Substitutions in a minibinder against a ChrR-like cupin domain

The target is a ChrR-like cupin domain-containing protein from Pseudomonadota.

Target sequence: MFKTALKAISAAALIALSTAAFAGGDEDHMTQLKDIEWTQFGNTPLHLSVLWGDRETGPYGMYLKIPGGFHVVEHGHTNTYYAVTIQGQWEHTRAGKKEVLPVGSFVMQPGEEFHDDACVGPKDCILLVVQNGKGDVLLPQ

Starting binder, 76 residues: MSEKKKKIRELMKLKLQAVKSKKPISDENLEKAKKLLKELKASKEQAEEAYELLYNPSEETVGDFIMAMSGIYNSR

A model of the two together, with the target as the first chain:
């Protein structure tokens, strides 16, 4: 039998709980790059740190780290991404055109368009990546 | 496109065929994959991983396959 604790006399307490949960982790709004906590992306040498949102379910922003010298072969994504080079020399190849993208470079990569990514090295590459939908990986057609 | 990239692209097409068919790689396509992997100079371990992934038609293995191909591409 479910007790109806929701009849709690204090509707203000429910609003306060909702407000506190909505506020989230208050101290994480500003993070220096050196303090980023990296998570290995599956079984790959790539690492990521989600900065906001949830990459598995919807819109998100992350830092993505590609080891220096590593090349990710041609792949695609369902959703468009927007990226800025934060560290290193990002090499991005799409539509037969290869570009080396130093710090501050910006890319809009259309969804469902196949592309290669590499990090020239020797420094690791760090990208800010933003998608207006969840992340995935597609095989070239 | 480099010859190495073309061979990787061909392997990815074989994986895509398995995923779309929801069946393991056919014997005919496996022979194509073996030839491509030999020409790419894949190690024994790399080839065995590629075979396991080609035999598994699940979409969940697509990321693993792309990374396996990236590993082969980054090898000499």
């Amino acid at each position: 039998m479910f007790k109806t604790a929701l009849k709690a006399i204090s509707a203000a307490a429910l609003i306060a709980l909702s407000t506190a949960a909505f506020a989230g982790g208050d101290e994480d709004h500003m993070t220096q790059l050196k303090d980023i906590e990296w998570t290995q992306f599956g079984n790959t040498p790539l690492h990521l740190s989600v900065l906001w949102g949830d990459r598995e379910t919807g819109p998100y922003g992350m830092y993505l780290k590609i080891p220096g010298g590593f090349h990710v072969v041609e792949h695609g994504h369902t959703n468009t991404y927007y990226a800025v080079t934060i560290q290193g020399q990002w090499e991005h190849t799409r539509a037969g055109k290869k570009e080396v993208l130093p710090v501050g470079s910006f890319v809009m990569q259309p969804g469902e368009e196949f592309h290669d990514d590499a990090c020239v090295g020797p420094k690791d590459c760090i990208l800010l990546v933003v998608q207006n939908g969840k992340g995935d990986v597609l095989l070239p057609q | 496109m480099s010859e190495k990239k073309k061979k990787i692209r061909e392997l990815m097409k074989l994986k895509l065929q398995a995923v779309k068919s929801k069946k393991p790689i056919s014997d005919e396509n496996l022979e194509k994959a073996k030839k491509l992997l030999k020409e790419l100079k894949a190690s024994k371990e790399q080839a065995e991983e590629a075979y396991e992934l080609l035999y598994n038609p699940s979409e969940e293995t697509v990321g693993d396959f792309i990374m396996a191909m990236s590993g082969i591409y980054n090898s000499r």

All structures and binding outcomes here are computed, and none has been measured.

The L16H/I66V mutant is predicted to bind on par with the starting design, which remains the incumbent. On binder helix 1, H16 keeps the leucine's contacts with target L139 and Q141, although binder K20 loses its hydrogen bond to Q141. On helix 4, the shorter V66 still meets target H75 and V137 but no longer reaches L139. New contacts, such as binder V62 against target V137, may offset these losses.

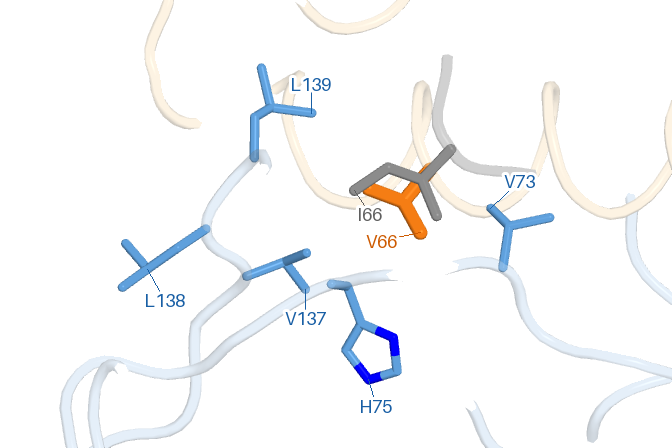
I66V beside target V73, H75, V137, L138 and L139, with the old side chain gray, the new one orange and the target's residues blue. Dashes in these pictures mark polar contacts in a single prediction; the text goes by what most predictions agree on, which may be fewer bonds.

With G71Q, the binder is predicted to bind more strongly, and this mutant becomes the incumbent. The glycine on helix 4 makes no steady contact, whereas glutamine reaches a target loop and hydrogen bonds to the backbone of N43. Binder M67 also picks up target L46. The new bond is a plausible source of the gain, and replacing glycine may steady the helix too.

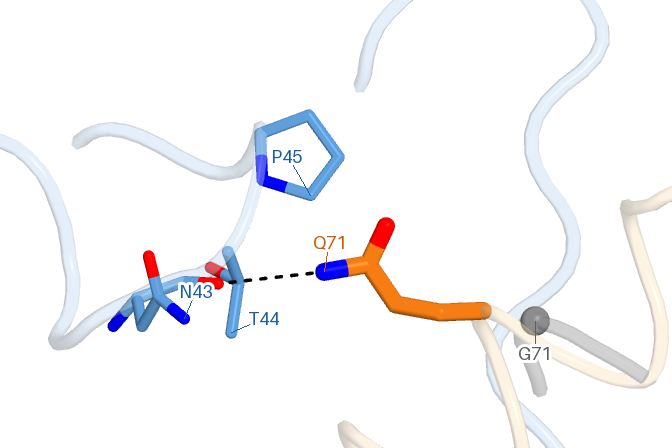
G71Q with target N43, T44 and P45.

In the model, K5A/M12L/K20M/S70T appears to leave the binder far worse at binding, so it is dropped. On helix 1, A5 gives up a glancing contact with target H71 and D116, L12 trades target V73 for E74, and M20 loses the hydrogen bond to target Q141. T70 on helix 4 preserves the serine's contacts, including its bond to the target V73 backbone. Lost polar interactions may contribute, but no single substitution can be blamed.

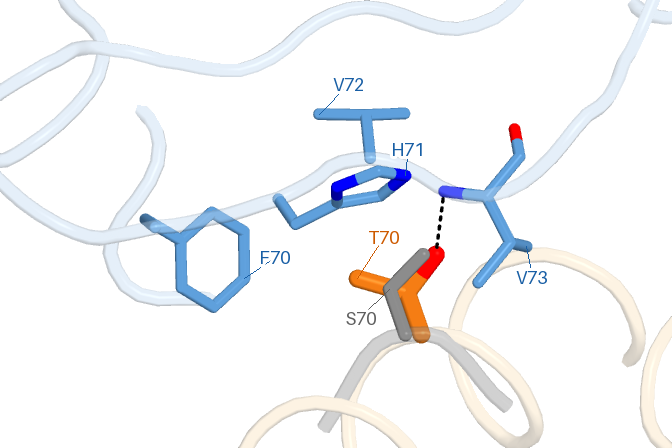
S70T with target F70, H71, V72 and V73.

The computed outcome of K15Y/Q71M is a loss of binding, and the incumbent stays. Y15 rests against target L139 just as the lysine does. M71 lies against target T44, P45 and F70, but its side chain cannot hydrogen bond to the N43 backbone. That suggests nonpolar contact is a poor exchange for the bond, though the tyrosine may share the cost.

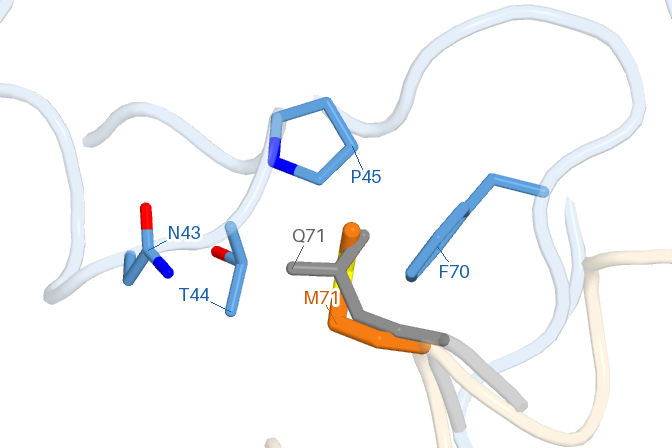
Q71M with target N43, T44, P45 and F70.

The predicted effect of I8L/L16Q/E49Q/N74L on binding is strongly negative, and the set is discarded. Near the end of helix 4, binder N74 sits against target F70 and H71 and hydrogen bonds to the H71 backbone. Leucine is similar in size but has no amide, and keeps only the F70 contact. Meanwhile L8 only grazes target V73, Q16 lets go of target Q141, and Q49 on helix 3 loses a faint contact with target N43. The damage may well be spread over several sites.

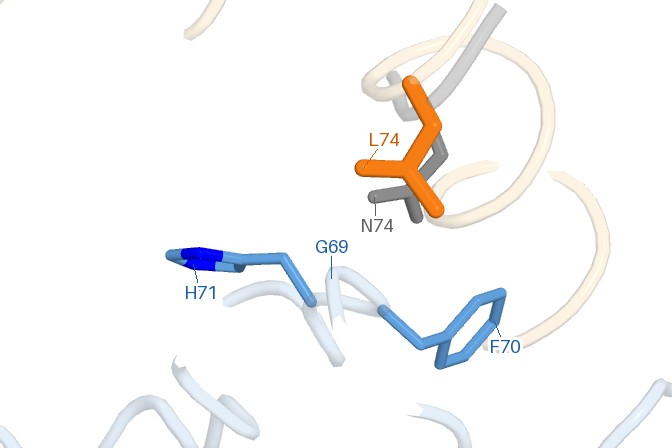
N74L with target G69, F70 and H71.

As a result of K13R/L16Y/Q17K/I66L, predicted affinity rises, and all four substitutions pass into the incumbent. R13, previously without a steady contact, hydrogen bonds to the backbone of target Q141. Y16 also bonds to Q141 while leaving L139, and K17 stays clear of the target. On helix 4, L66 likewise gives up target L139 but adds V72 and V73 to H75 and V137. Leucine branches farther from the backbone than isoleucine, which may suit this largely nonpolar patch, but its share cannot be separated from that of the new bonds.

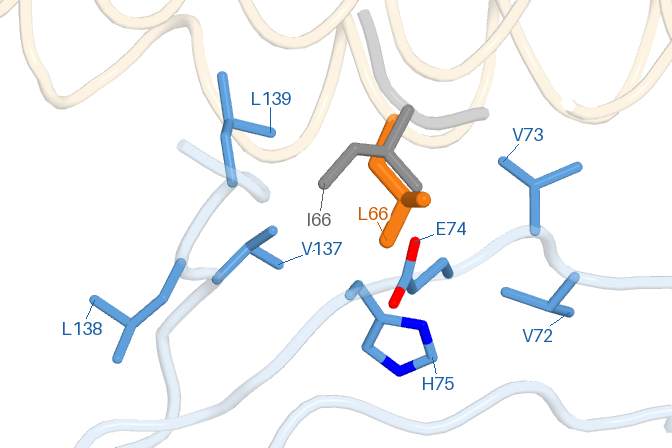
I66L with target V72, V73, E74, H75, V137, L138 and L139.

The N74D mutant is expected to bind more weakly than the incumbent and is not kept. Aspartate retains the contacts with target F70 and H71, including the backbone hydrogen bond, so the local contacts do not explain the loss. Nearby, binder Q71 loses its bond to target N43 and settles against F70. That shift, or the cost of partly burying a charge, could be responsible.

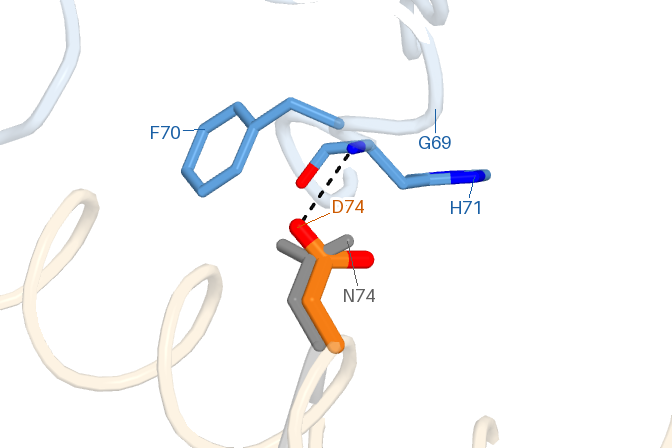
N74D with target G69, F70 and H71.

With Y16Q/L66G, the binder is modelled as binding far more weakly, and the incumbent stands. Q16 touches target L139 in place of Q141. Glycine at 66 only brushes target V73 and L139, vacating the patch that leucine covers. The incumbent's salt bridge from binder K5 to target D116 also goes. The missing leucine is the likeliest cause, although position 16 changes with it.

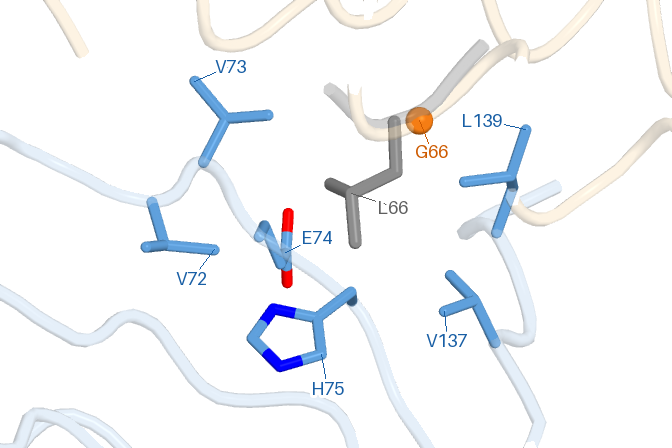
L66G with target V72, V73, E74, H75, V137 and L139.

In the prediction, L66I/Q71R leaves the binder worse at binding, so neither substitution is retained. R71 preserves the hydrogen bond to the target N43 backbone. Isoleucine at 66 returns to target L139 and abandons V72 and V73, and the salt bridge from binder K5 is again lost. This fits a preference for leucine's shape, without excluding a penalty for the arginine's bulk and charge.

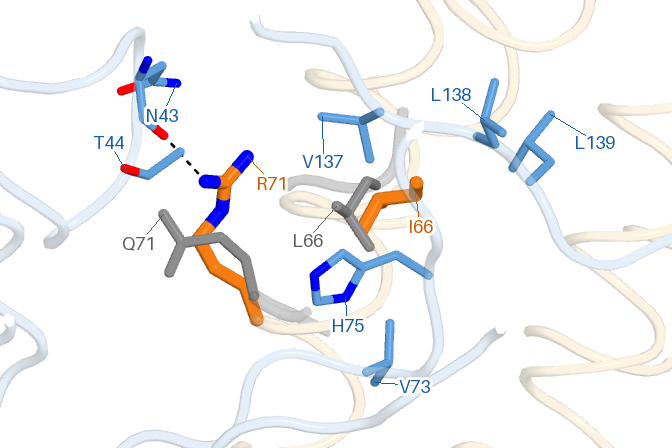
L66I/Q71R with target N43, T44, V73, H75, V137, L138 and L139.

The modelled outcome of R9N/S70N is a loss of binding, and the incumbent is unchanged. On helix 1, the salt bridge from R9 to target E74 becomes a hydrogen bond from a neutral amide. N70 still bonds to the target V73 backbone but moves from F70 to V72, while binder L66 loses target V72 and V73. I suspect both the lost charge pairing and crowding of the leucine by the larger residue at 70.

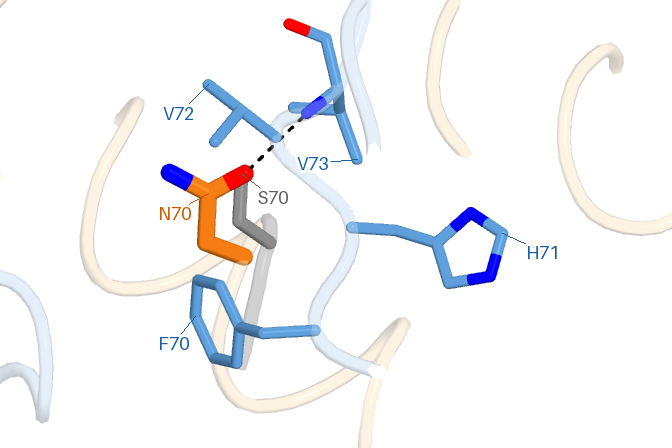
S70N with target F70, H71, V72 and V73.

The computed effect of K5M/R9L/L66M/Y73Q on binding is strongly negative, and the mutant is set aside. M5 and L9 still touch the target, at H71 and E74 respectively, but the salt bridges to D116 and E74 are gone. M66 covers only target H75 and V137. Q73 on helix 4 keeps the tyrosine's partners, target H71 and V73, and adds a hydrogen bond to H71. That bond apparently cannot make up for the lost charges and reduced nonpolar cover.

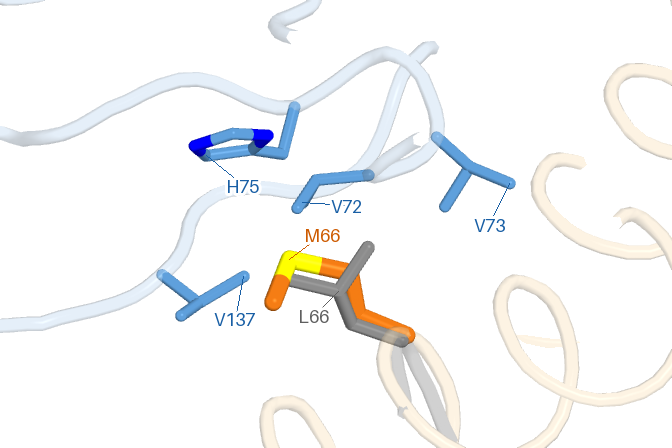
L66M with target V72, V73, H75 and V137, the old binder laid onto the new pose.

As a result of Q71N, predicted affinity is neither gained nor lost, so the incumbent keeps its glutamine. Asparagine is one methylene shorter and still hydrogen bonds to the target N43 backbone. Either length of neutral amide seems to serve.

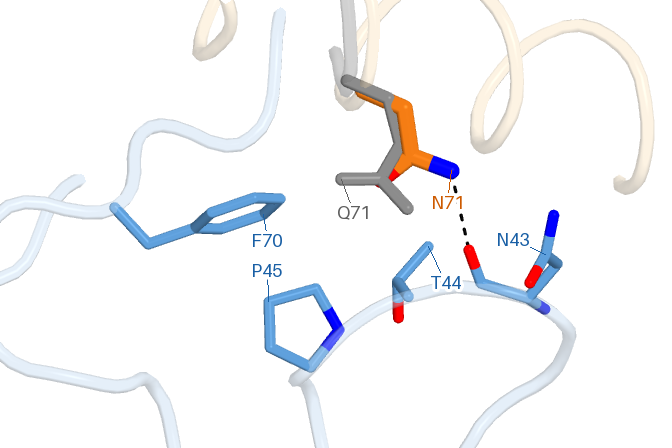
Q71N with target N43, T44, P45 and F70.

The M12Q/M67G mutant is predicted to bind more strongly, and it becomes the incumbent. Q12 on helix 1 leaves target L139, stays against P140 and adds a hydrogen bond to the E74 backbone, which methionine's side chain cannot make. G67 on helix 4 gives up the methionine's packing against target F41 and T44, only grazing the latter. Binder Y16 also loses its bond to target Q141. The new backbone bond is an appealing explanation, but removing bulk at 67 may help too.

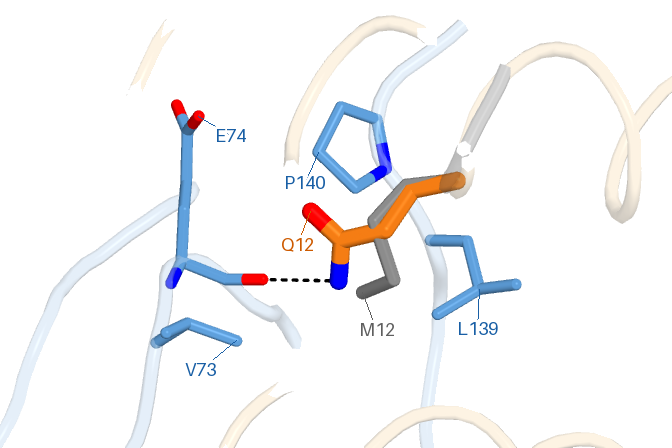
M12Q with target V73, E74, L139 and P140.

With K15R/L66D, the binder is predicted to bind far more weakly, and the pair is rejected. The model cannot place this mutant on the target with confidence, so its contacts are unknown. Arginine is a conservative replacement for the lysine beside target L139. Aspartate, however, would put a negative charge where leucine meets target V72, V73, H75 and V137, making it the more likely culprit.

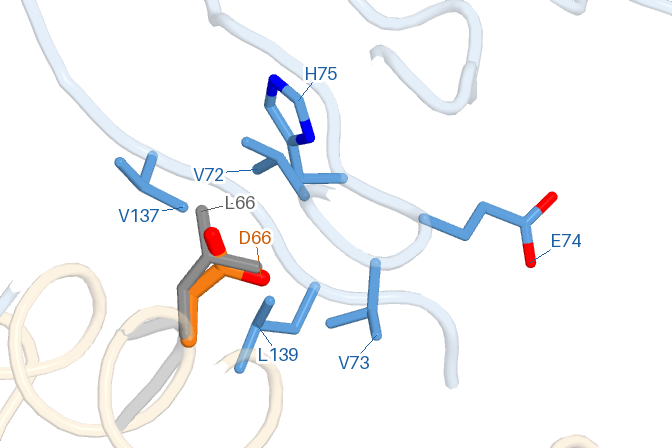
L66D with target V72, V73, E74, H75, V137 and L139.

In the model, L66V/N74F appears to leave the binder far worse at binding, and the incumbent holds. V66 reaches target H75 and V137 but not V72 or V73. F74 touches target F70 alone, losing H71 and the backbone bond. Valine is tolerated in place of isoleucine in L16H/I66V, but here it replaces the leucine and its broader contacts, so both substitutions may cost something.

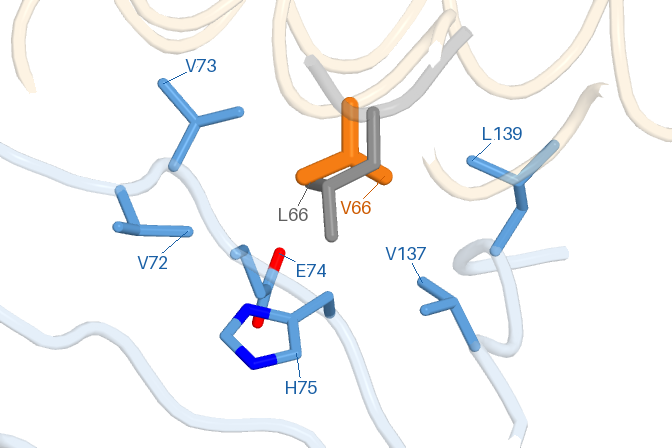
L66V with target V72, V73, E74, H75, V137 and L139.

The predicted outcome of Y16F is no real change in binding, and tyrosine is retained. Both rings lie against target Q141. The tyrosine in this incumbent already lacks its hydrogen bond, which is probably why removing the hydroxyl matters so little.

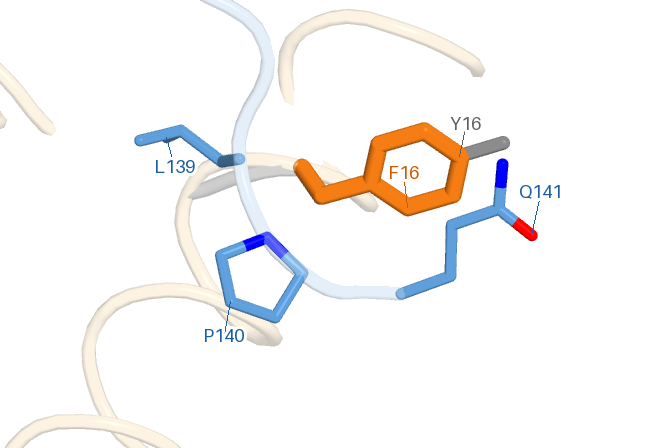
Y16F with target L139, P140 and Q141.

The modelled effect of Y73L/N74G on binding is strongly negative, so the incumbent remains. L73 maintains contact with target H71 and V73, but G74 has no steady hold on the target, and binder Q71 loses its bond to N43. Two hydrogen bonds to target backbone thus disappear together, a reasonable explanation for the drop, although the tyrosine ring may also be missed.

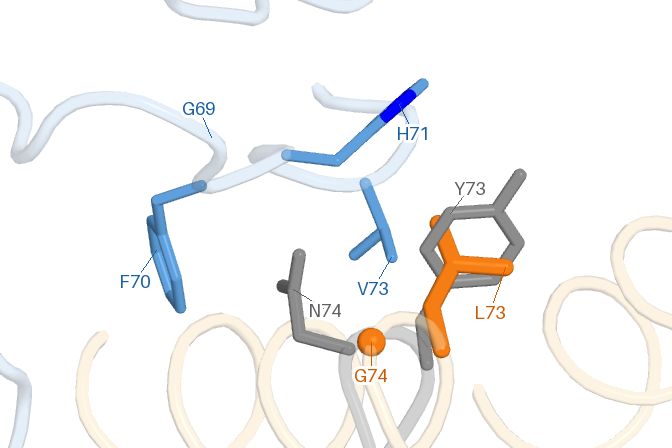
Y73L/N74G with target G69, F70, H71 and V73.

As a result of K5H/G63A/F65R/Y73S, predicted affinity falls sharply, and the mutant is discarded. No reliable arrangement of the complex emerges, so we can only reason from the incumbent. Histidine, usually neutral, is a poor substitute for K5 opposite target D116, and serine cannot cover target H71 and V73 as Y73 does. A63 and R65 add bulk and charge, respectively, where helix 4 just skims target F41, V137 and L139. Any of these could contribute.

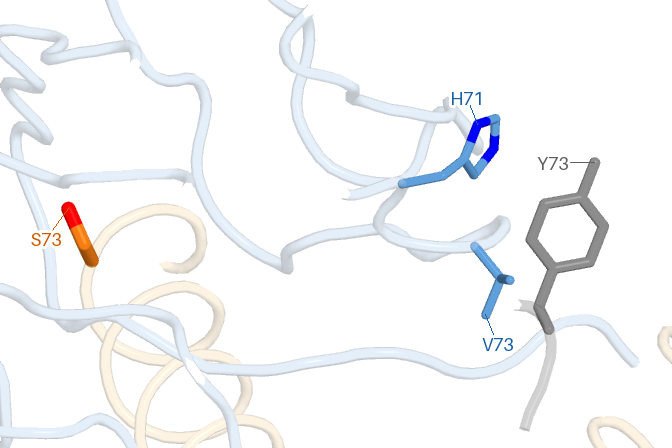
Y73S with target H71 and V73, the variant laid onto the earlier design's pose.

The best design overall carries M12Q/K13R/L16Y/Q17K/I66L/M67G/G71Q. It is predicted to bind far better than the starting design, with a confidently modelled interface.

Final binder: MSEKKKKIRELQRLKYKAVKSKKPISDENLEKAKKLLKELKASKEQAEEAYELLYNPSEETVGDFLGAMSQIYNSR

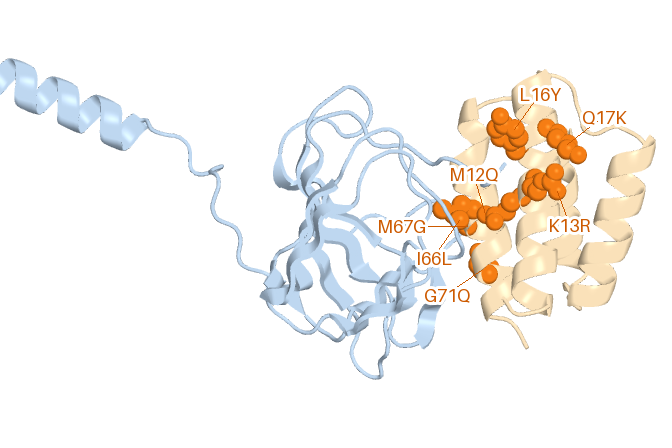
The whole final complex, with the target pale blue, the binder pale orange and side chains that differ from the start as orange spheres.

Against this target, the predictions favor a nonpolar core flanked by hydrogen bonds to the target's backbone. On binder helix 4, they favor leucine at 66 over target V72, V73, H75 and V137, supported by V62 against target V137 and L139 and by Y73 against target H71 and V73. The polar partners are a small serine at 70 for the target V73 backbone, glutamine or asparagine at 71 for N43, and asparagine at 74 for H71. Of these, single substitutions test only 71 and 74.

On binder helix 1, the predictions favor positive charges at 5 and 9 facing target D116 and E74, and glutamine at 12 for the E74 backbone. Binder I8 covers target V73, K15 lies against target L139, and R13 and an aromatic ring at 16 meet target Q141, with the ring's hydroxyl optional.

The model disfavors replacing N74, even with aspartate. On the less direct evidence of combined substitutions, it also argues against shrinking, charging or reshaping L66, enlarging S70, replacing Y73, removing the salt bridges, or trading the amide at 71 for methionine or arginine.